# Tuning a minibinder against a bacterial methyltransferase-domain protein

The starting design was a helical minibinder of 91 residues, which sat mainly against the C-terminal stretch of its target, a bacterial methylated-DNA-[protein]-cysteine S-methyltransferase DNA binding domain-containing protein.

Target: MASGLAATEERERRRQRIYATICDVPPGSVASYGQIAEIAGIPRGARQVGRALRELPQGHDVPWHRIVTASGHLAFAVDSKPWRRQVDKLAAEEVVLTHGRVNMALYRWQPDLDELLWKPSAAWD

Starting binder: SEERKERLRRIIEITDAILEILERSEGKDMKEVIEELTRLIEKYAKNMDPEILFRMKQVLKLLPFYPPEERRFRLFRLLKRFKERVEKMAQ

Predicted starting complex, target first:
């Protein structure tokens, strides 16, 4: 009972870290599933990021549209309803697709490494 | 306290070791340099604050998401600033 509860809580903590990390991606930038996993501290966790996105509840504010594959593809069939929705959301943030892909060299999120290294820690006290 | 000063001194020590590798790595493949730095960080694992080691590893894992031509320069500049700030704290 206690170990099953602890596993459930850890899974939820990982999920919340994923959502928080995705929310850090600013408008006009994109991140890959693997990039989100690395920042969230989940090694080789791209599948977990994809699962977390599929599990988003109705009415959420998580900017899922900013998450693409490493090559810049959207995870939906081209011209499907969700594909068009993602394209429209990206276009509203001036992120345009070229030949069906987001240009990752132009739009990939580059998080602040100084902030990562200097965030609060007992090591400084 | 003496414990805090020693902790900060060890952080400065590993940072200097990383900077030395970076200085002699000019022209080398940054993938190979990152692998060498990762091995160095692991050598310090027993004698270092584990949270700071984890953050240093995270920086190395995130570096490949930057343009290749910026990676060495970004890491060098980041660590020079980091060292200077930790040195001020250790005084």
């Amino acid at each position: 009972m206690a170990s099953g509860l602890a596993a459930t809580e850890e899974r939820e903590r990982r999920r919340q870290r994923i959502y928080a990390t995705i929310c850090d991606v600013p408008p006009g930038s994109v991140a890959s599933y693997g990039q989100i996993a690395e920042i969230a501290g989940i090694p080789r966790g791209a599948r977990q990021v994809g699962r977390a996105l599929r599990e988003l509840p109705q009415g959420h504010d998580v900017p899922w549209h900013r998450i693409v594959t490493a090559s810049g593809h959207l995870a939906f069939a081209v011209d499907s309803k969700p594909w068009r929705r993602q394209v429209d959301k990206l276009a509203a943030e001036e992120v345009v697709l070229t030949h069906g892909r987001v240009n990752m060299a132009l739009y990939r999120w580059q998080p602040d490494l100084d902030e990562l290294l200097w965030k609060p820690s007992a090591a400084w006290d | 306290s003496e414990e805090r000063k020693e902790r900060l001194r060890r952080i400065i020590e590993i940072t200097d070791a990383i900077l030395e590798i970076l200085e002699r790595s000019e022209g080398k493949d940054m993938k190979e340099v990152i692998e060498e730095l990762t091995r160095l960080i692991e050598k310090y694992a027993k004698n270092m604050d584990p949270e700071i080691l984890f953050r240093m590893k995270q920086v190395l894992k995130l570096l490949p998401f930057y343009p290749p031509e910026e990676r060495r320069f970004r890491l060098f500049r980041l660590l020079k600033r980091f060292k200077e700030r930790v040195e001020k704290m250790a005084q």

The binder's third and fourth helices covered a hydrophobic strip formed by target Leu113, Leu116, Leu117, Trp118 and Trp124. At one end, binder Arg4 and Arg7 hydrogen-bonded to the backbone of the target's tail. At the other, binder Phe65 and Tyr66 lay against target Gln35, Arg108 and Gln110. All structures and outcomes here came from computational predictions assessed at the interface, not from measurements.

Each trial mutated the best design so far, called the template.

## 1. Isoleucine in place of Gln58

The predicted effect of isoleucine in place of Gln58 on binding was neutral. The glutamine, on the third helix, had touched target Leu116 and hydrogen-bonded to the backbone of target Ile39. Isoleucine kept only the packing, which suggested that this bond contributed little or was offset by burying a more hydrophobic side chain. The template stayed unchanged.

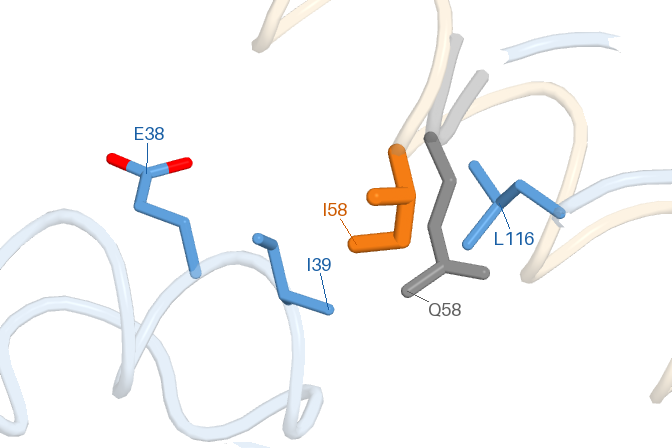
Isoleucine (orange) in place of binder Gln58 (gray), with target Glu38, Ile39 and Leu116 in blue. Dashes in these pictures mark polar contacts in a single prediction; the discussion ignores those that don't recur across predictions.

## 2. Methionine in place of Val59

For the binder carrying methionine in place of Val59, the modelled association was disfavored relative to the template. Valine had rested against target Leu117 from the third helix. The mutant could not be placed reliably, so its contacts were unknown, but a long, flexible side chain may have fitted this spot poorly.

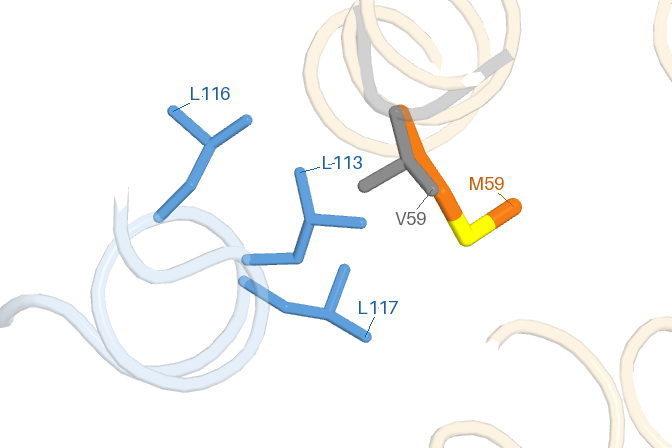
Methionine in place of binder Val59, overlaid on the template's pose, with target Leu113, Leu116 and Leu117.

## 3. Asparagine in place of Tyr66

With asparagine in place of Tyr66, the binder was expected to bind less avidly. This loop tyrosine had covered target Gln110 and Leu113 while hydrogen-bonding to the backbone of target Pro111. No dependable arrangement emerged for the mutant. Asparagine can form hydrogen bonds too, but it probably lacked the reach and surface of the ring.

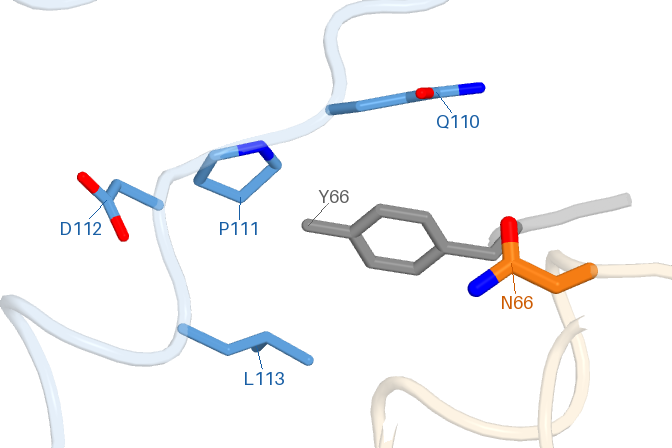
Asparagine in place of binder Tyr66, overlaid on the template's pose, with target Gln110 through Leu113.

## 4. Glutamine in place of Phe65

Glutamine in place of Phe65 had a neutral computed effect and was not kept. The ring, at the end of the third helix, had lain against target Gln35 and Arg108, whereas glutamine bonded to the backbone of target Pro111. Binder Tyr66 lost its own bond to that residue and its contact with target Gln110, while binder Arg55 and Leu62 gained packing. The gains and losses apparently cancelled.

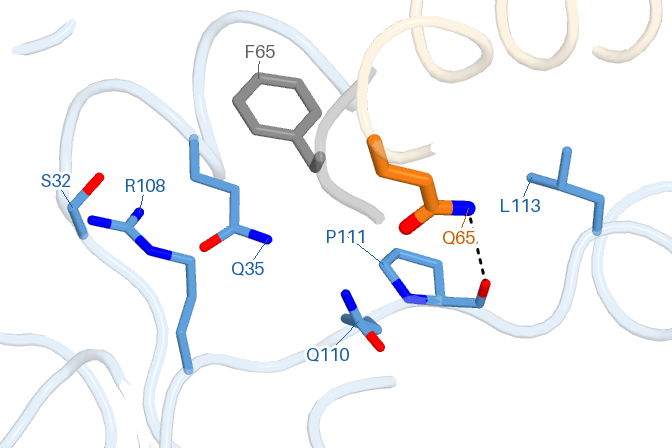
Glutamine in place of binder Phe65, with target Gln35, Arg108, Gln110 and Pro111.

## 5. Leucine in place of Thr38, serine in place of Lys61

For the binder carrying leucine in place of Thr38 and serine in place of Lys61, the predicted association was favored over the template. Binder position 38, on the second helix, made no consistent target contact with either residue. Position 61, on the third, only grazed target Glu38 before and after. The contacts did not explain the gain, and neither mutation could be credited alone. Both entered the template.

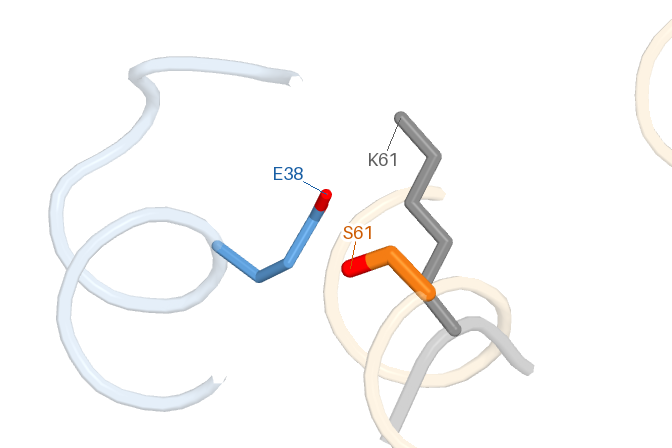
Serine in place of binder Lys61, with target Glu38.

## 6. Asparagine in place of Arg55

With asparagine in place of Arg55, the binder was predicted to hold the target less tightly. From the third helix, arginine had hydrogen-bonded to the backbone of target Leu117, Lys119 and Pro120, a job suited to its long reach and several donor groups. Asparagine kept only the first of those bonds. Binder Arg7 also let go of target Ala123, and new packing on target Trp124 seemed not to compensate.

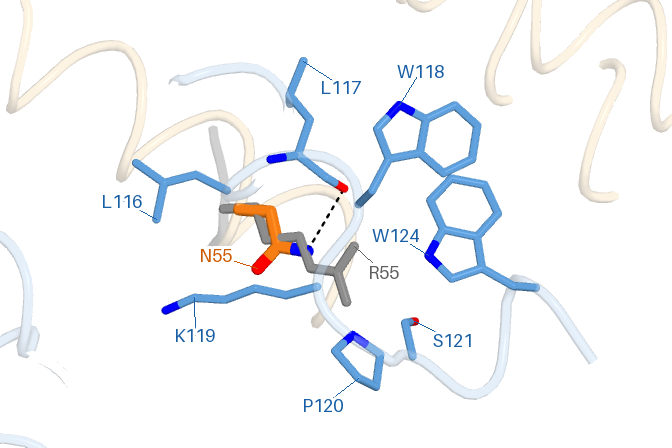
Asparagine in place of binder Arg55, with target Leu116 through Ser121 and Trp124.

## 7. Isoleucine in place of Phe65

The modelled effect of isoleucine in place of Phe65 was negative. In this template the ring had touched target Gln35, Glu38 and Arg108. Isoleucine met target Leu113 instead, and binder Tyr66 lost its contacts with target Gln110 and Pro111, although binder Phe54 and Gln58 gained packing. A flat ring probably suited those long polar side chains better than a branched aliphatic group did.

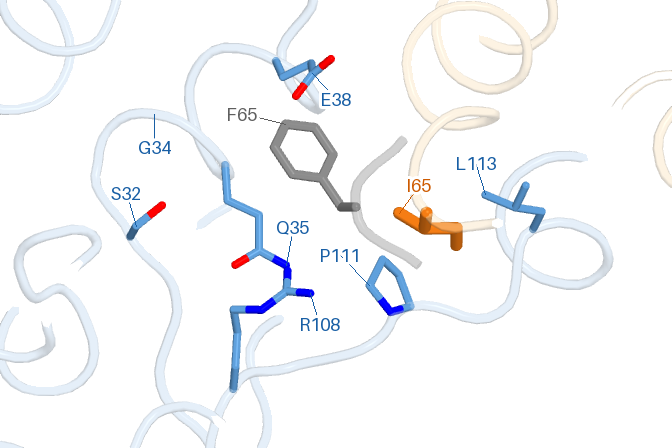
Isoleucine in place of binder Phe65, with target Gln35, Glu38, Arg108 and Leu113.

## 8. Leucine in place of Phe65

For the binder with leucine in place of Phe65, the computed association was less favorable than the template's. Its position on the target was too uncertain to show what replaced the ring's contacts. Since polar glutamine had been tolerated earlier, hydrophobicity alone did not appear to be what this site needed.

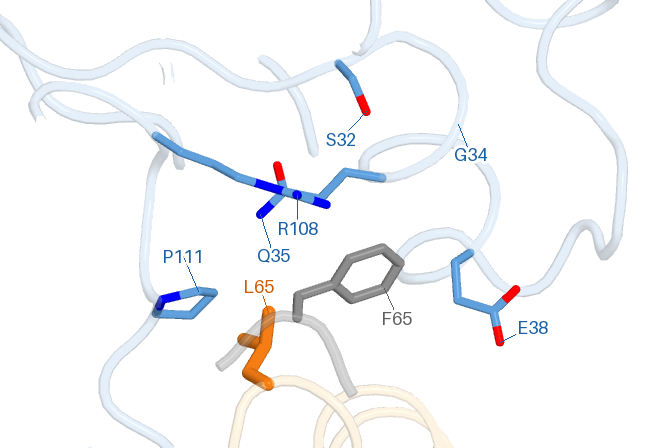
Leucine in place of binder Phe65, with target Gly34, Gln35, Glu38 and Arg108.

## 9. Glutamate in place of Arg4, asparagine in place of Arg55

With glutamate in place of Arg4 and asparagine in place of Arg55, weaker binding was predicted. Arg4, on the first helix, had bonded to the backbone of target Trp124 and Asp125. Glutamate made no lasting contact, perhaps repelled by that acidic end of the chain. Binder Asn55 lacked the bond to target Pro120, and binder Arg7, Asp49 and Glu51 each lost a contact with the tail. Asparagine had already hurt alone, so glutamate's share was unclear.

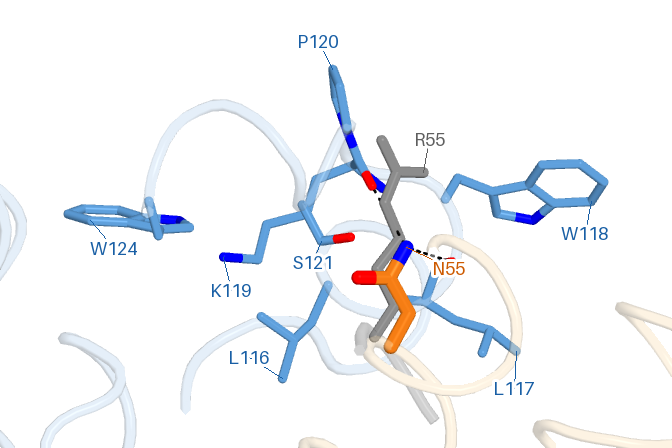
Asparagine in place of binder Arg55, with target Leu117, Lys119, Pro120 and their neighbors.

## 10. Lysine in place of Arg7

The effect of lysine in place of Arg7 was computed to be neutral. The arginine, on the first helix, had bonded to the backbone of target Ala123 and Asp125, while lysine found no stable partner. Those bonds therefore looked dispensable, at least with the positive charge preserved. The template kept its arginine.

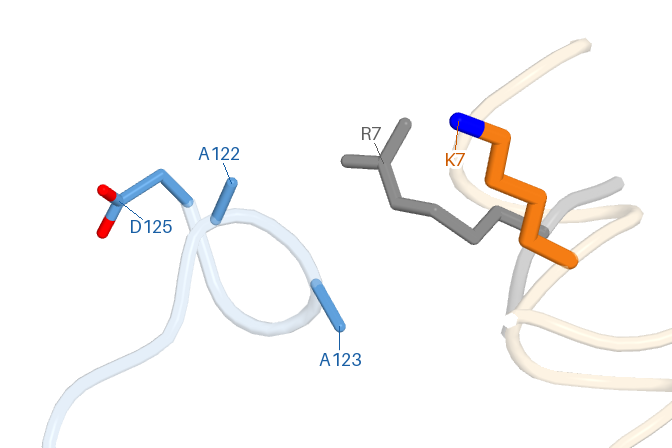
Lysine in place of binder Arg7, with target Ala122, Ala123 and Asp125.

## 11. Aspartate in place of Arg55, valine in place of Arg85

For the binder carrying aspartate in place of Arg55 and valine in place of Arg85, the predicted association was strongly disfavored. No trustworthy model of the complex resulted. Aspartate's side chain could not have donated arginine's hydrogen bonds, and valine may have been too short to reach target Trp118, which Arg85 had touched from the fourth helix. The two contributions could not be separated.

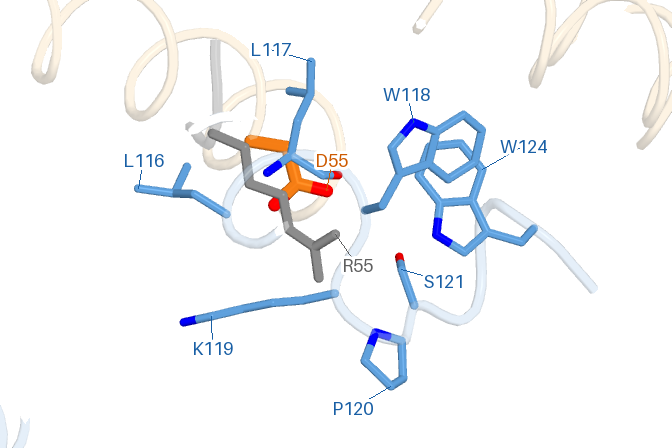
Aspartate in place of binder Arg55, overlaid on the template's pose, with target Leu116 through Ser121 and Trp124.

## 12. Arginine in place of Phe54

With arginine in place of Phe54, the binder was expected to bind far more avidly, and it became the template. The phenylalanine, on the third helix, had made no persistent target contact. Arginine sat near the like charge of target Lys119, and binder Glu51 lost its hydrogen bond to target Ser121, so the contacts offered no explanation. Removing a spare hydrophobic ring may have helped the binder settle into one orientation, but that was only a guess.

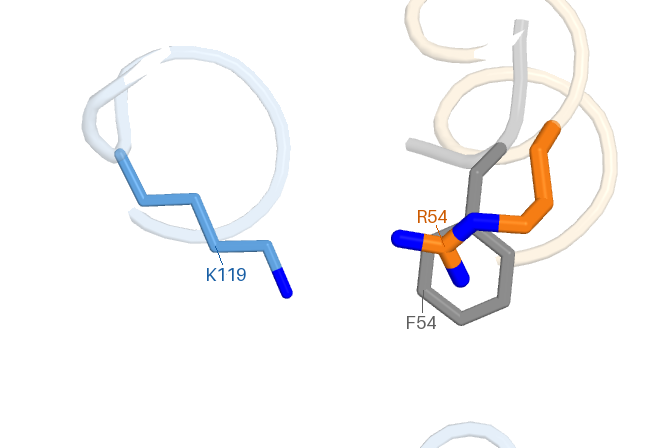
Arginine in place of binder Phe54, with target Lys119.

## 13. Asparagine in place of Arg55

On the template containing Arg54, the predicted effect of asparagine in place of Arg55 was strongly negative. It removed a positive charge near target Lys119, but also the backbone bonds to that residue and target Pro120. Binder Arg7 lost its bonds to the tail, while binder Asp49 gained bonds to target Ser121 and Ala123. Arginine's hydrogen bonding seemed to outweigh any repulsion it suffered.

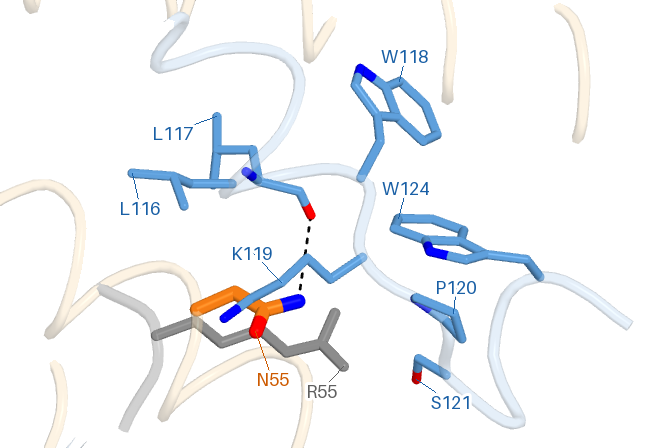
Asparagine in place of binder Arg55, with target Leu117, Lys119, Pro120, Ser121 and Trp124.

## 14. Leucine in place of Phe65

For the binder now carrying leucine in place of Phe65, the modelled association was much less favorable than the template's. The ring had spanned target Gly34, Gln35, Glu38 and Arg108, whereas leucine lay against target Ile39 and Pro111. Binder Gln58 lost its backbone bonds to target Glu38 and Ile39, and binder Leu62 came off target Glu38. The ring may thus have helped seat its neighbors against that target helix.

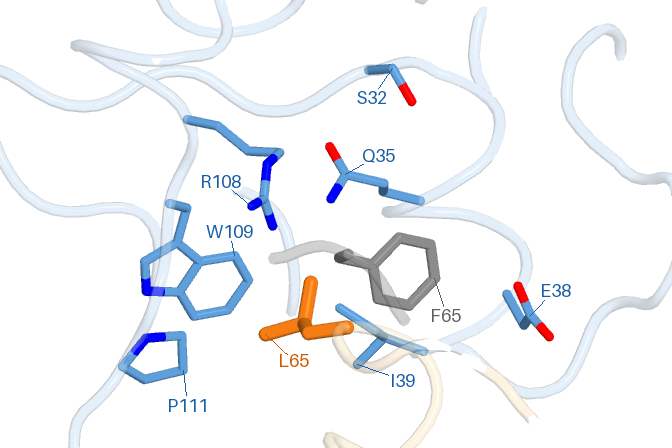
Leucine in place of binder Phe65, with target Gln35, Glu38, Ile39, Arg108 and Pro111.

## 15. Phenylalanine in place of Arg55, valine in place of Gln58

With phenylalanine in place of Arg55 and valine in place of Gln58, the binder was predicted to bind far less avidly. The original pair had bonded to two separate stretches of target backbone, which neither new side chain could do. The mutant's placement was unresolved, so losing those bonds was only a plausible cause, and neither mutation could be blamed individually.

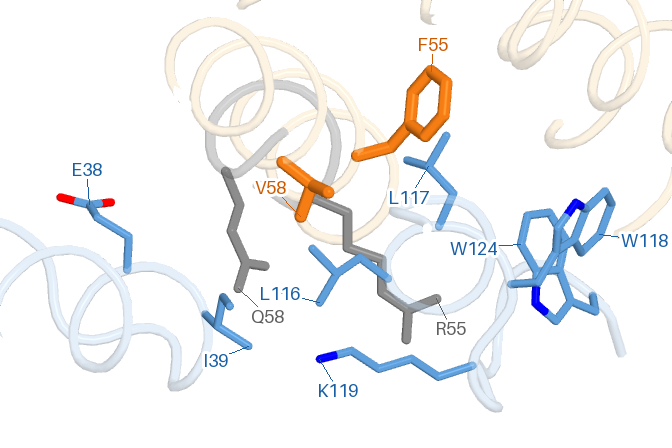
Phenylalanine and valine in place of binder Arg55 and Gln58, overlaid on the template's pose, with target Glu38, Ile39, Leu117 and Lys119.

## 16. Alanine in place of Leu78

The computed effect of alanine in place of Leu78 was positive, and the mutation joined the template. Leucine, on the fourth helix, had touched target Leu113, Asp114 and Leu117, and alanine kept the first two. Binder Val59 now reached target Leu113, while target Asp114 gained packing from binder Arg81 and a salt bridge from binder Arg85. The smaller side chain probably let its neighbors close in.

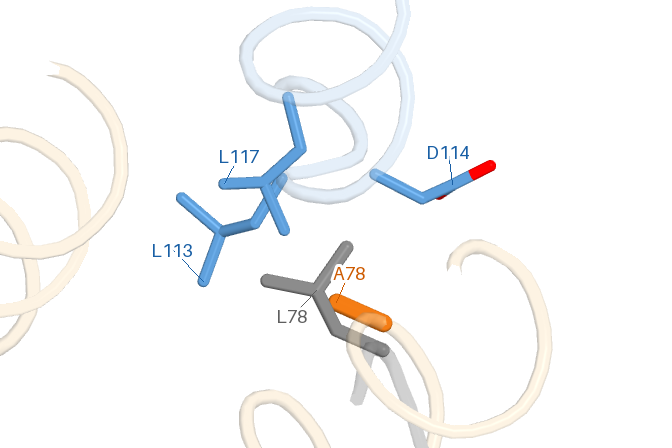
Alanine in place of binder Leu78, with target Leu113, Asp114 and Leu117.

## 17. Asparagine in place of Arg55

For the Ala78 binder carrying asparagine in place of Arg55, the predicted association was disfavored. Asparagine touched target Lys119 but made none of arginine's backbone bonds. Binder Arg7 lost target Ala123, and binder Leu62 lost target Leu113. New contacts from binder Ile11 and Glu51 to the tail were apparently too little to make up for it.

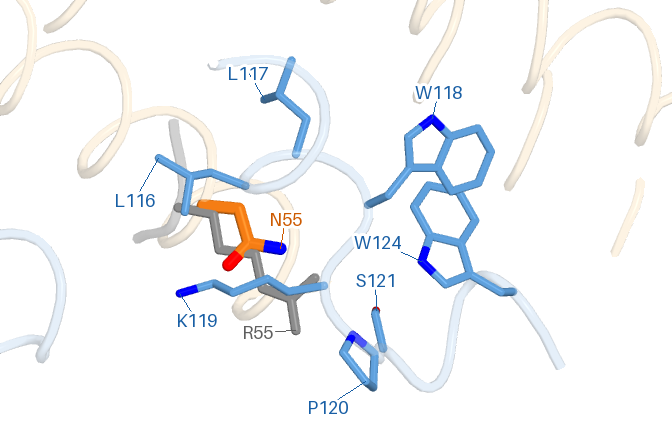
Asparagine in place of binder Arg55, with target Trp124 and the stretch from Leu116 to Ser121.

## The best design and what the target wanted

The best design came from trial 16 and was predicted to bind far better than the start, with a confidently modelled interface. It carried leucine in place of Thr38, arginine in place of Phe54, serine in place of Lys61 and alanine in place of Leu78.

Final binder: SEERKERLRRIIEITDAILEILERSEGKDMKEVIEELLRLIEKYAKNMDPEILRRMKQVLSLLPFYPPEERRFRLFRALKRFKERVEKMAQ

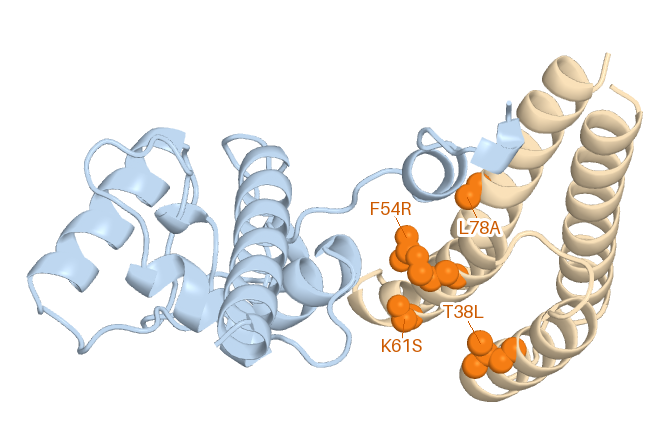
The final complex, with the target pale blue, the binder pale orange and the side chains that differ from the start as orange spheres.

The predictions favored arginine at binder position 55 to bond with the target backbone, phenylalanine at 65 against target Gln35, Glu38 and Arg108, and tyrosine at 66 to combine packing with a hydrogen bond. Facing the target's leucines, they preferred compact side chains, valine at 59 and alanine at 78, with binder Arg81 and Arg85 pairing with target Asp114 nearby. Binder Ile52, Phe82, Val86 and Met89 covered the target's tryptophans, although they were never varied. Arginine at 54 and the pair of Leu38 and Ser61 were also favored in the binder, for unclear reasons, though Ser61 did bond to target Glu38 in the final model.

The predictions argued against asparagine at binder positions 55 or 66, methionine at 59, and leucine or isoleucine at 65. Lysine at 7, isoleucine at 58 and glutamine at 65 were tolerated on the templates where they were tried. Overall, they favored close fit and well-placed hydrogen-bond donors over added hydrophobic bulk.